Changing a nanobody against a glutathione-dependent formaldehyde-activating enzyme

The target is the glutathione-dependent formaldehyde-activating enzyme of Legionella israelensis, possibly a single domain of it: MSSPIDGQCLCKKVQYKLHAEPKAVGCCYCKSCQIKSGSDHIVYLAFEHDAVTLEGEIKWYTSIGDSGLLKQHGFCPECGANLFAKPEHWSHLLIVYAGSLIDSSNYAPKTNLCVKDAPKWSCMNESLISFEGNPG

The starting nanobody, numbered sequentially rather than by an antibody scheme, is: QVQLVESGGGLVQAGGSLRLSCAASGFTSNINLMAWYRQAPGKEREWVAAIIVLIDLTKYADSVKGRFTISRDNAKNTVYLQMNSLKPEDTAVYYCYVATTNDYWGQGTQVTVSA

Predicted complex (target, then binder):
Amino acid sequence: MSSPIDGQCLCKKVQYKLHAEPKAVGCCYCKSCQIKSGSDHIVYLAFEHDAVTLEGEIKWYTSIGDSGLLKQHGFCPECGANLFAKPEHWSHLLIVYAGSLIDSSNYAPKTNLCVKDAPKWSCMNESLISFEGNPG
Amino acid sequence: QVQLVESGGGLVQAGGSLRLSCAASGFTSNINLMAWYRQAPGKEREWVAAIIVLIDLTKYADSVKGRFTISRDNAKNTVYLQMNSLKPEDTAVYYCYVATTNDYWGQGTQVTVSA
């Protein structure tokens, strides 16, 4: 790459560059995000697909959401880091998980999504507006 | 220069309606969230209604559900709050809030509901 990378997996074999600002930044407390992170939530960034350049071998797992639409989950097959999602409902978007950013200092989540699923032990930022679910 | 200009406040009798507007200009970053907050005298500021711009997902405080409606005009970067069936307890300064990578607040517009 001719410029510094913006994010990577744990083993650094998967890397990406960001060419635009995200469309949204938030926290998702849905059960799927809990399982993928091993935590109560994931902080996500939503990008247009063409705003992100991906490098390295990425493995994709496909699930069927409650709506019957597909969702692809991107992870590094070497180290297992969960990095991306591609929801069919918003097929033009690539979801990037904030924990993989090398420098995340310019981003802050603005919403909490799927708070109905949050465990009682969650340490949720109550200053953010909370939404029970999401449409996809 | 980012600017948030609120309008539409005023004095109204209980049971009446008002429509608040917030015109947002000067933004160079994507708008993540648009919302209305309010602050009654001697109370903490509280959110009233919000919309996530990317997915058009709305949420309302329990005290206003069924009476207030948040909407936006993407072409004008304007967010609205339609307030129906107003009650004296809705009396407050109403603030427009816009979130990008930063947080932006309007100066507020007074809504007074007389019994």
């Amino acid at each position: 790459m001719s410029s510094p990378i913006d994010g990577q997996c744990l083993c650094k074999k998967v890397q990406y560059k960001l060419h635009a600002e995200p469309k949204a930044v938030g926290c998702c407390y849905c059960k799927s995000c809990q399982i993928k992170s091993g935590s109560d939530h994931i902080v996500y960034l939503a990008f247009e697909h063409d705003a992100v350049t991906l490098e390295g071998e990425i493995k994709w797992y496909t699930s069927i959401g409650d709506s019957g639409l597909l969702k692809q989950h991107g992870f590094c097959p070497e180290c297992g880091a969960n990095l991306f999602a591609k929801p069919e409902h918003w097929s033009h978007l690539l979801i990037v998980y904030a924990g993989s950013l090398i420098d995340s200092s310019n981003y802050a989540p603005k919403t909490n999504l799927c708070v109905k699923d949050a465990p009682k032990w969650s340490c949720m930022n109550e200053s953010l507006i909370s939404f029970e679910g999401n449409p996809g | 220069q980012v600017q948030l200009v609120e309008s539409g406040g005023g004095l109204v009798q209980a049971g009446g309606s008002l429509r608040l507007s917030c015109a947002a200009s000067g933004f160079t970053s994507n708008i993540n969230l648009m919302a209305w907050y309010r602050q009654a005298p001697g109370k903490e500021r509280e959110w009233v209604a919000a919309i996530i711009v990317l997915i058009d997902l709305t949420k309302y405080a329990d005290s206003v559900k069924g009476r207030f409606t948040i909407s936006r005009d993407n072409a004008k970067n304007t967010v609205y709050l339609q307030m129906n069936s107003l009650k004296p307890e809705d009396t407050a300064v109403y603030y427009c809030y816009v979130a990008t990578t930063n947080d932006y607040w309007g100066q507020g517009t007074q809504v007074t509901v007389s019994a």

All structures here are computed models of the target with its binder, and all binding outcomes are predictions drawn from them, not measurements.

What does p.Thr100Ser, in the binder's CDR3, do to the starting design?

Prediction: Binding is essentially unchanged. Thr100 only grazes the target's Lys110, and serine does the same, so the missing methyl group seems to matter little. The binder's Leu33 picks up contacts with target Ile129 and Phe131, without evident benefit. The starting design remains the template, the best design so far, on which the next step is made.

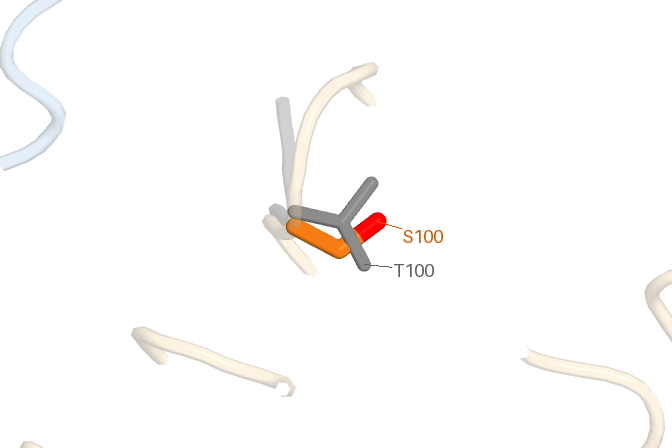
The p.Thr100Ser change, with no target residue near enough to draw; close-ups show the old side chain in gray, the new in orange and target residues in blue. Each close-up shows one of several predicted models, with close polar atoms joined by dashes; a bond that most other predictions lack is treated as absent in the text.

What happens with p.Ala99Ser, one position earlier in CDR3?

Prediction: Binding is reduced. Ala99 rests against the target's Lys110, and with serine the binder cannot be placed reliably. A hydroxyl may be unwelcome where a small nonpolar side chain fits, though no dependable model shows this. Alanine stays.

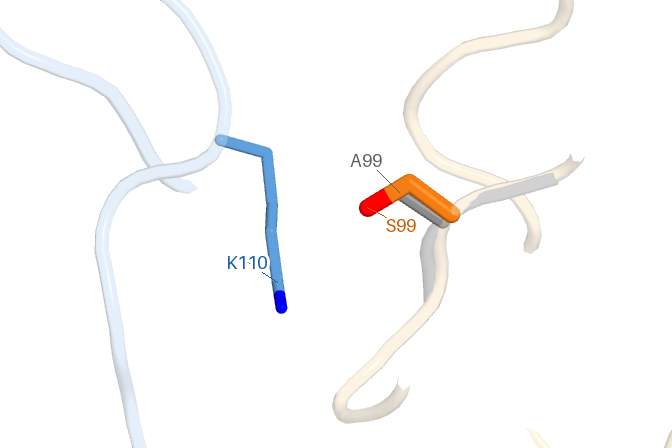
The p.Ala99Ser change with target Lys110.

How does the binder respond to p.Leu33Ser in CDR1?

Prediction: The step brings a large loss of binding. Leu33 lies against Thr111 on a target strand, whereas the serine variant has no trustworthy bound arrangement. Serine is plausibly too short to reach the target from here. The template keeps leucine.

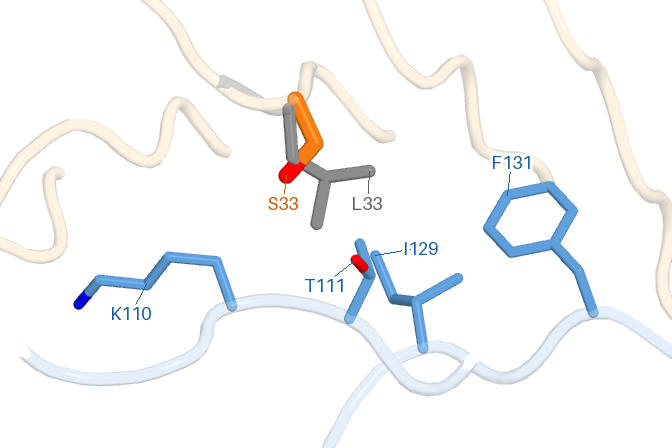
The p.Leu33Ser change with target Lys110, Thr111, Ile129 and Phe131.

What follows from p.Lys59Trp in CDR2?

Prediction: Binding is sharply reduced. Lys59 hydrogen-bonds to the backbone of the target's Ser130 and lies along Ser130 and Phe131. With tryptophan, the modeled complex becomes uncertain. A rigid, bulky ring may be unable to follow this strand as a slender, positively charged chain does. The change is dropped.

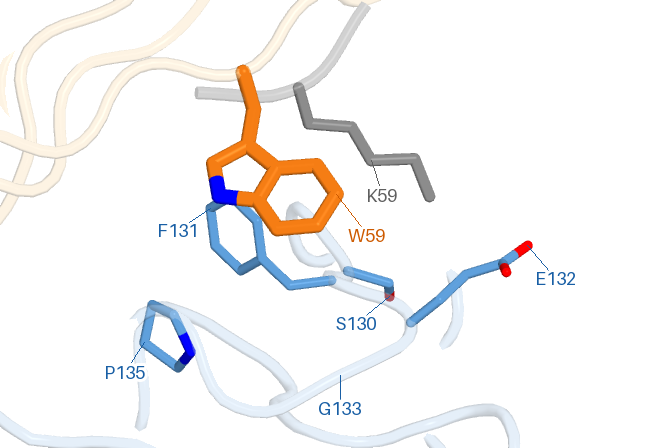
The p.Lys59Trp change with target Ser130, Phe131, Glu132, Gly133 and Pro135.

How does p.Asn102Phe in CDR3 compare with the template?

Prediction: Binding stays about level. Like asparagine, phenylalanine merely brushes the target's Lys110, so the ring finds little surface to cover. The backbone of the binder's Thr101 gains a hydrogen bond to Lys110, without a clear advantage. Asn102 is retained.

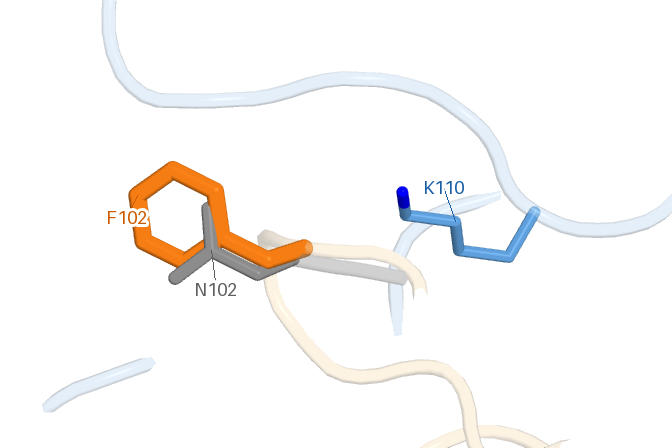
The p.Asn102Phe change with target Lys110.

What is the effect of p.Lys59Arg in CDR2?

Prediction: Binding is effectively unchanged. Arginine reproduces lysine's hydrogen bond to the target's Ser130 backbone and its contacts with Ser130 and Phe131. Set beside tryptophan, this suggests that a long, flexible, basic side chain suits the site. With nothing gained, the template keeps lysine.

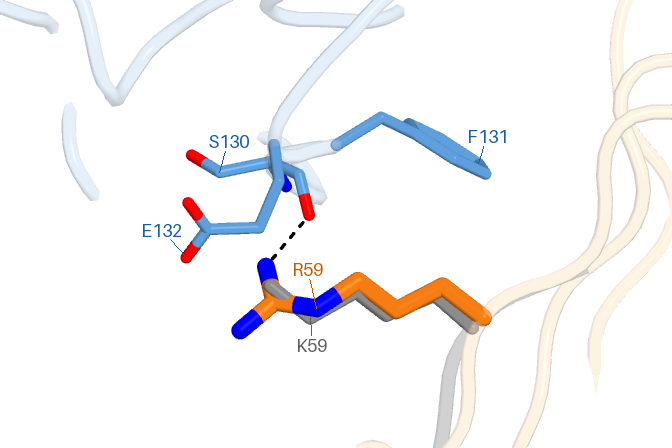
The p.Lys59Arg change with target Ser130, Phe131 and Glu132.

What comes of p.Ala35Gly/p.Tyr97Leu, in CDR1 and CDR3?

Prediction: Binding falls steeply. Ala35 has only marginal contact with the target's Ile129, as does Tyr97 with Lys110, and the variant yields no reliable complex. Such faint contacts do not explain the loss. These residues may support the nanobody's own structure, but their effects cannot be separated. Neither change is kept.

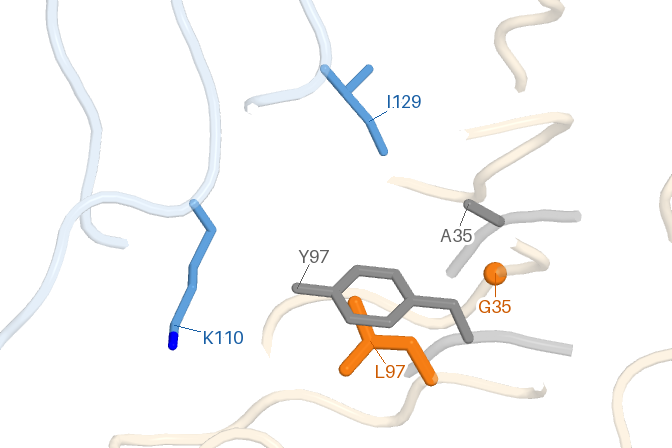
The p.Ala35Gly/p.Tyr97Leu changes with target Lys110 and Ile129.

How does p.Ile52Phe in CDR2 fare?

Prediction: Binding is improved. Ile52 touches the target's Thr111 and Phe131; phenylalanine keeps these and extends to Ala24 and Leu113. The binder's Leu33 also meets target Ile129 and Phe131, although that happened without benefit in the first step. The likelier explanation is that the larger ring fills this mostly nonpolar patch more completely. The Phe52 design becomes the template.

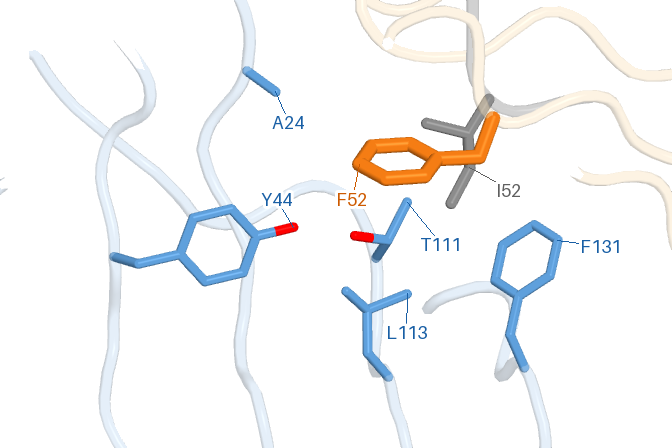
The p.Ile52Phe change with target Ala24, Tyr44, Thr111, Leu113 and Phe131.

What does p.Ser29Gly/p.Asn32His do in CDR1?

Prediction: The pair gives a gain in binding. Gly29 gives up serine's hydrogen bond to the target's Glu21 and hardly reaches it. Asn32 lies against target Ala24 and Lys110 and hydrogen-bonds to the Val25 backbone; histidine instead bonds to the Pro22 backbone and leans on Lys23 and Ala24. The binder's Asn30 also settles against Pro22. A ring that can hydrogen-bond may suit this stretch, and glycine may ease the loop into place, but neither is tested alone. Both changes enter the template.

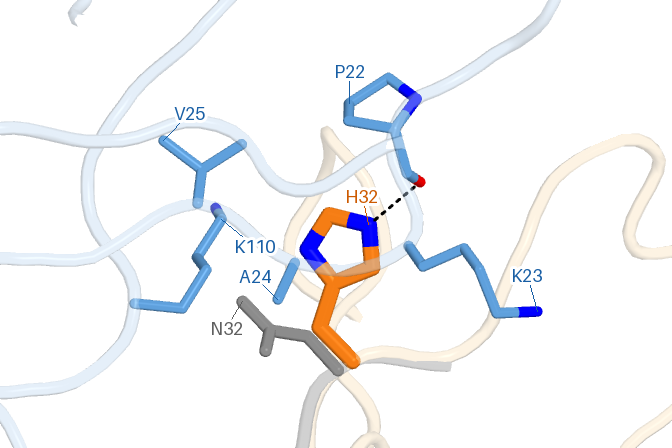
The p.Asn32His change with target Pro22, Lys23, Ala24, Val25 and Lys110.

What results from p.Thr100Tyr in CDR3?

Prediction: Binding is greatly reduced. Thr100 is scarcely in contact with the target's Lys110, yet tyrosine leaves the binder without a dependable position, so lost contacts offer little explanation. Since serine is tolerated here, the ring may be too large for the loop's bound shape. Threonine stays.

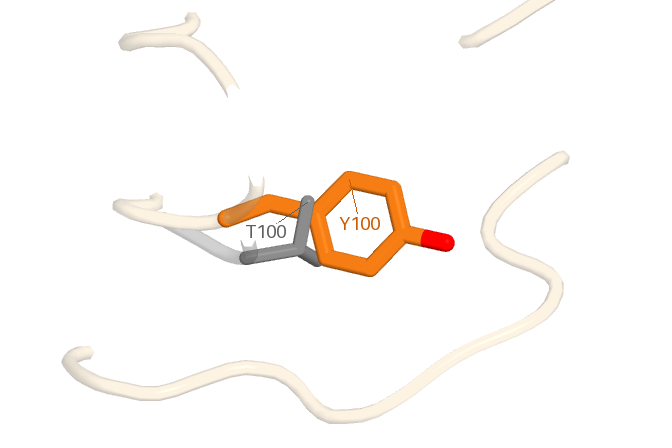
The p.Thr100Tyr change, with no target residue close enough to show.

Where does p.Asn30Pro/p.Leu33Gln in CDR1 take the design?

Prediction: Binding improves. Asn30 hydrogen-bonds to the backbone of the target's Glu21 and Pro22 and touches Pro22 and Lys23; proline forgoes those bonds and sits against Glu21 and Lys23. Gln33 trades leucine's contacts with target Thr111, Ile129 and Phe131 for a hydrogen bond to the Lys110 backbone.

Other binder residues adjust: His32 now rests on Pro22, Phe52 and Lys59 reach Ile129 as Ala50 leaves it, and Phe52 lets go of Ala24 and Leu113. Proline may stiffen the loop, while glutamine offers a reach that serine lacks. The gain belongs to the pair, and both are carried forward.

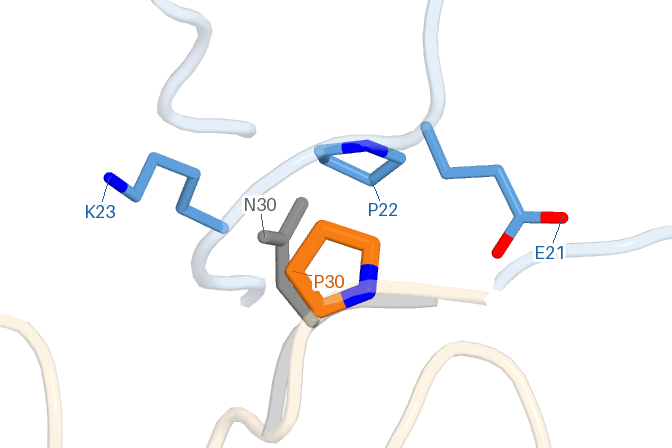
The p.Asn30Pro change with target Glu21, Pro22 and Lys23.

What happens when p.Phe52Ser is made in CDR2?

Prediction: A large loss of binding follows. Phe52 spans the target's Thr111, Ile129 and Phe131, but serine retains only Phe131. The binder's Ala50 and Leu54 gain contacts with Ile129 and Ala24 respectively, while His32 loses its packing against Pro22, and Thr101 loses its contact with Asn106 and its backbone hydrogen bond to Lys110. Leaving the nonpolar patch underfilled appears to unsettle the other loops too. Phe52 stays.

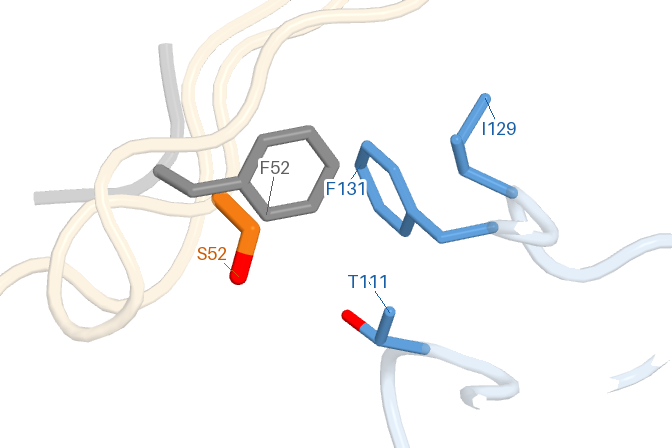
The p.Phe52Ser change with target Thr111, Ile129 and Phe131.

How does the template take p.Leu54Trp in CDR2?

Prediction: Binding is about the same. Leu54 contacts the target's Lys23 and Leu93, and tryptophan adds Ala24, Ala46 and Trp90. The binder's Gln33 gains a hydrogen bond to Thr111 and Leu57 reaches Pro135, while His32 stops resting on Pro22. The site seems to have room for a big ring, but a wider footprint need not mean a better design. Leucine is kept.

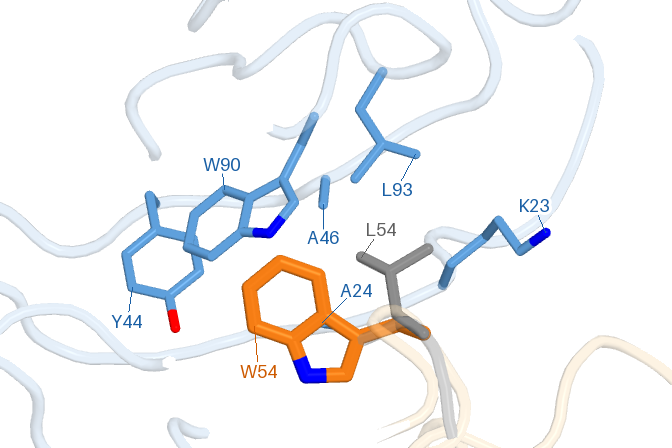
The p.Leu54Trp change with target Lys23, Ala24, Tyr44, Ala46, Trp90 and Leu93.

What is the outcome of p.Phe52Thr/p.Thr101Asp, in CDR2 and CDR3?

Prediction: Binding drops heavily. In the template, Phe52 covers the target's Thr111, Ile129 and Phe131. Thr101 hydrogen-bonds to target Glu21, touches Asn106 and Tyr107, and bonds through its backbone to Lys110. The variant has no convincing bound model. Threonine may underfill position 52, as serine seems to, and aspartate may be repelled by Glu21; either could account for the loss. Both are discarded.

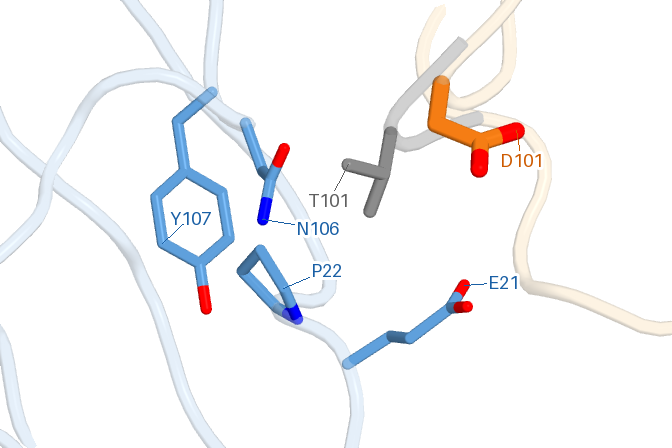
The p.Thr101Asp change with target Glu21, Pro22, Asn106 and Tyr107.

What about p.His32Gln/p.Thr101Tyr, in CDR1 and CDR3?

Prediction: Binding is reduced. Gln32 keeps histidine's contacts with the target's Lys23 and Ala24 but leaves Pro22, hydrogen-bonding instead to the Val25 backbone, as the original asparagine does. Tyr101 still touches target Glu21, Asn106 and Tyr107 and forms a hydrogen bond to Asn106, but lacks threonine's bonds to Glu21 and Lys110. The new bonds apparently do not compensate, though the loss cannot be assigned to one change. The template stands.

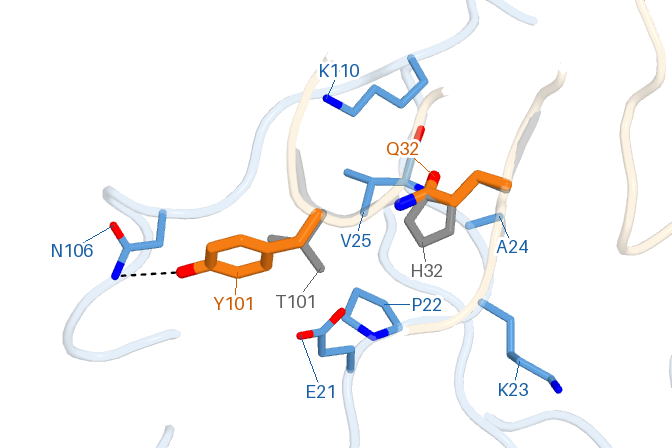
The p.His32Gln/p.Thr101Tyr changes with target Glu21, Pro22, Lys23, Ala24, Val25, Asn106 and Lys110.

How does p.Phe52Tyr/p.Leu54Val in CDR2 turn out?

Prediction: The loss of binding is large. Tyr52 keeps the target's Thr111 and Phe131, leaves Ile129, adds Ala24, Trp90 and Leu113, and hydrogen-bonds to Tyr44. Val54 exchanges leucine's Lys23 and Leu93 for Ala24 and Trp90. Among other shifts, the binder's Lys59 moves from Ile129 to Ser130, and Thr101 loses its Glu21 hydrogen bond and Asn106 contact. The added hydroxyl, the shorter valine or both may seat the binder less favorably despite the new contacts. Neither is adopted.

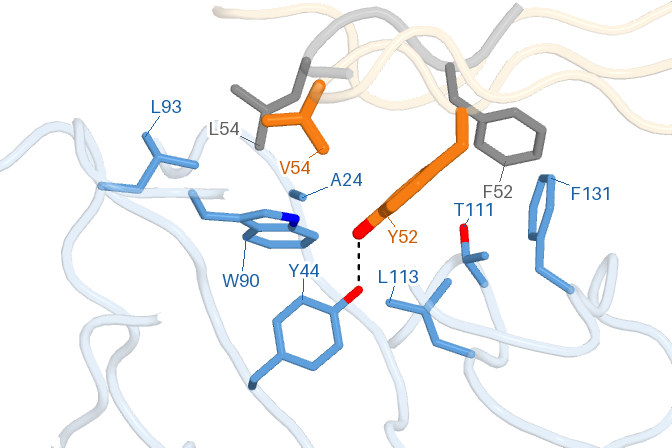
The p.Phe52Tyr/p.Leu54Val changes with target Ala24, Tyr44, Trp90, Leu93, Thr111, Leu113 and Phe131.

What effect has p.Ile31Arg/p.Lys59Glu, in CDR1 and CDR2?

Prediction: Binding is strongly reduced. Ile31 just skims the target's Lys23, and arginine makes no stable contact. Lys59 lies across target Ile129 and Phe131, while glutamate keeps only Phe131. The binder's Phe52 shifts from Ile129 toward Trp90 and Leu113, His32 loses packing with Pro22, and Leu54 leaves Lys23. Like charges may be responsible, with Arg31 near target Lys23 and Glu59 near target Glu132, but neither change is isolated. The template is left as it is.

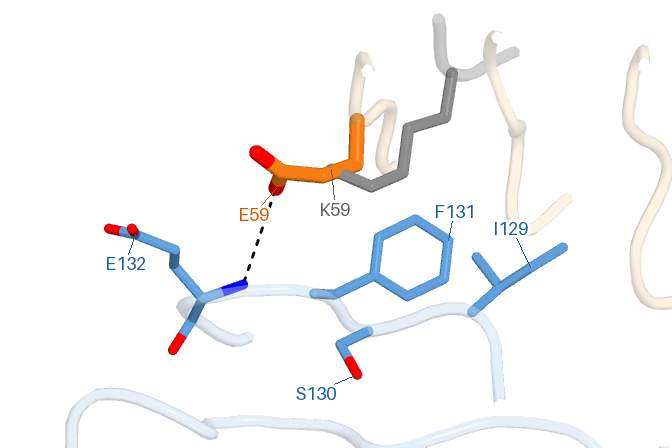
The p.Lys59Glu change with target Ile129, Ser130, Phe131 and Glu132.

What does p.Leu54Thr/p.Ile55Gln in CDR2 bring?

Prediction: Binding is much reduced. Leu54 rests against the target's Lys23 and Leu93, and Ile55 against Trp90 and Pro135. With both made polar, no reliable complex emerges. This largely hydrophobic surface probably needs nonpolar partners, though the share of each change is unknown. The pair is not kept.

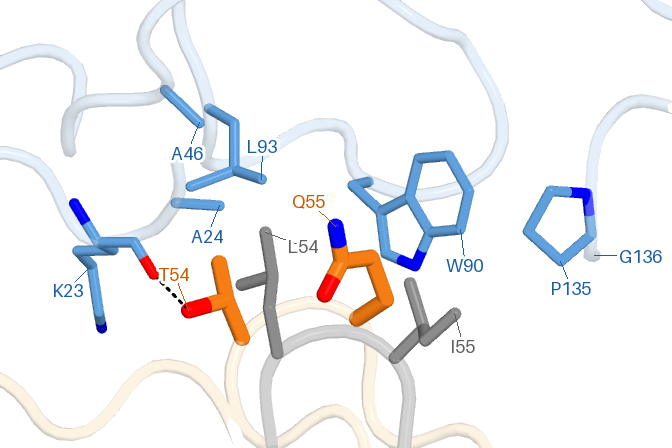
The p.Leu54Thr/p.Ile55Gln changes with target Lys23, Ala24, Ala46, Trp90, Leu93, Pro135 and Gly136.

The best design overall carries p.Ser29Gly/p.Asn30Pro/p.Asn32His/p.Leu33Gln/p.Ile52Phe. Its predicted binding is greatly improved over the start, and its interface is modeled with confidence.

Its sequence is: QVQLVESGGGLVQAGGSLRLSCAASGFTGPIHQMAWYRQAPGKEREWVAAIFVLIDLTKYADSVKGRFTISRDNAKNTVYLQMNSLKPEDTAVYYCYVATTNDYWGQGTQVTVSA

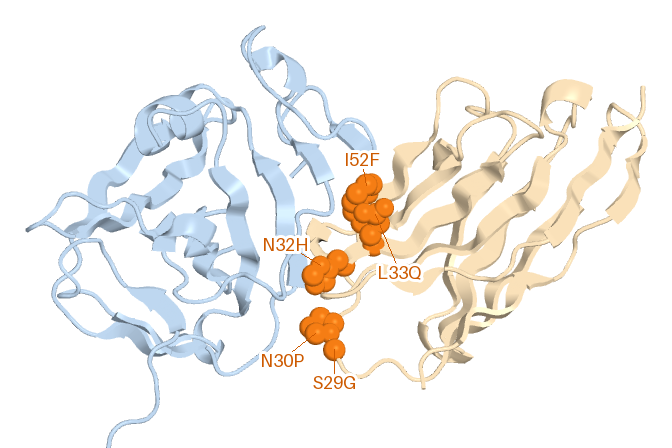
The whole final complex, with the target in pale blue, the binder in pale orange and side chains that differ from the start as orange spheres.

What does this target want from a binder?

The predictions favor nonpolar cover from CDR2. Phe52, the only change to give a gain on its own, lies over the target's Thr111, Ile129 and Phe131, with framework Trp47 also on Ile129 and Leu57 on Phe131. Leu54 and Ile55 cover target Lys23, Leu93, Trp90 and Pro135; tryptophan is tolerated at 54. Position 59 suits a long basic side chain, lysine or arginine.

In CDR1, the favored combination is Gly29, Pro30, His32 and Gln33, introduced in pairs. Pro30 and His32 follow the target from Glu21 to Ala24, and His32 and Gln33 hydrogen-bond to the backbone of Pro22 and Lys110 respectively. In CDR3, the models favor small residues at 99 to 101: Ala99 against target Lys110, threonine or serine at 100, and Thr101 bonding to Glu21 and Lys110. The binder's acidic Asp103, never varied, forms a salt bridge with Lys110.

The predictions argue against serine at 33, 52 or 99, tryptophan at 59 and tyrosine at 100. With less certainty, because the changes come in pairs, they also discourage tyrosine or threonine at 52, short or polar residues at 54 and 55, arginine at 31, acidic residues at 59 or 101, glutamine at 32 with tyrosine at 101, and trimming Ala35 and Tyr97.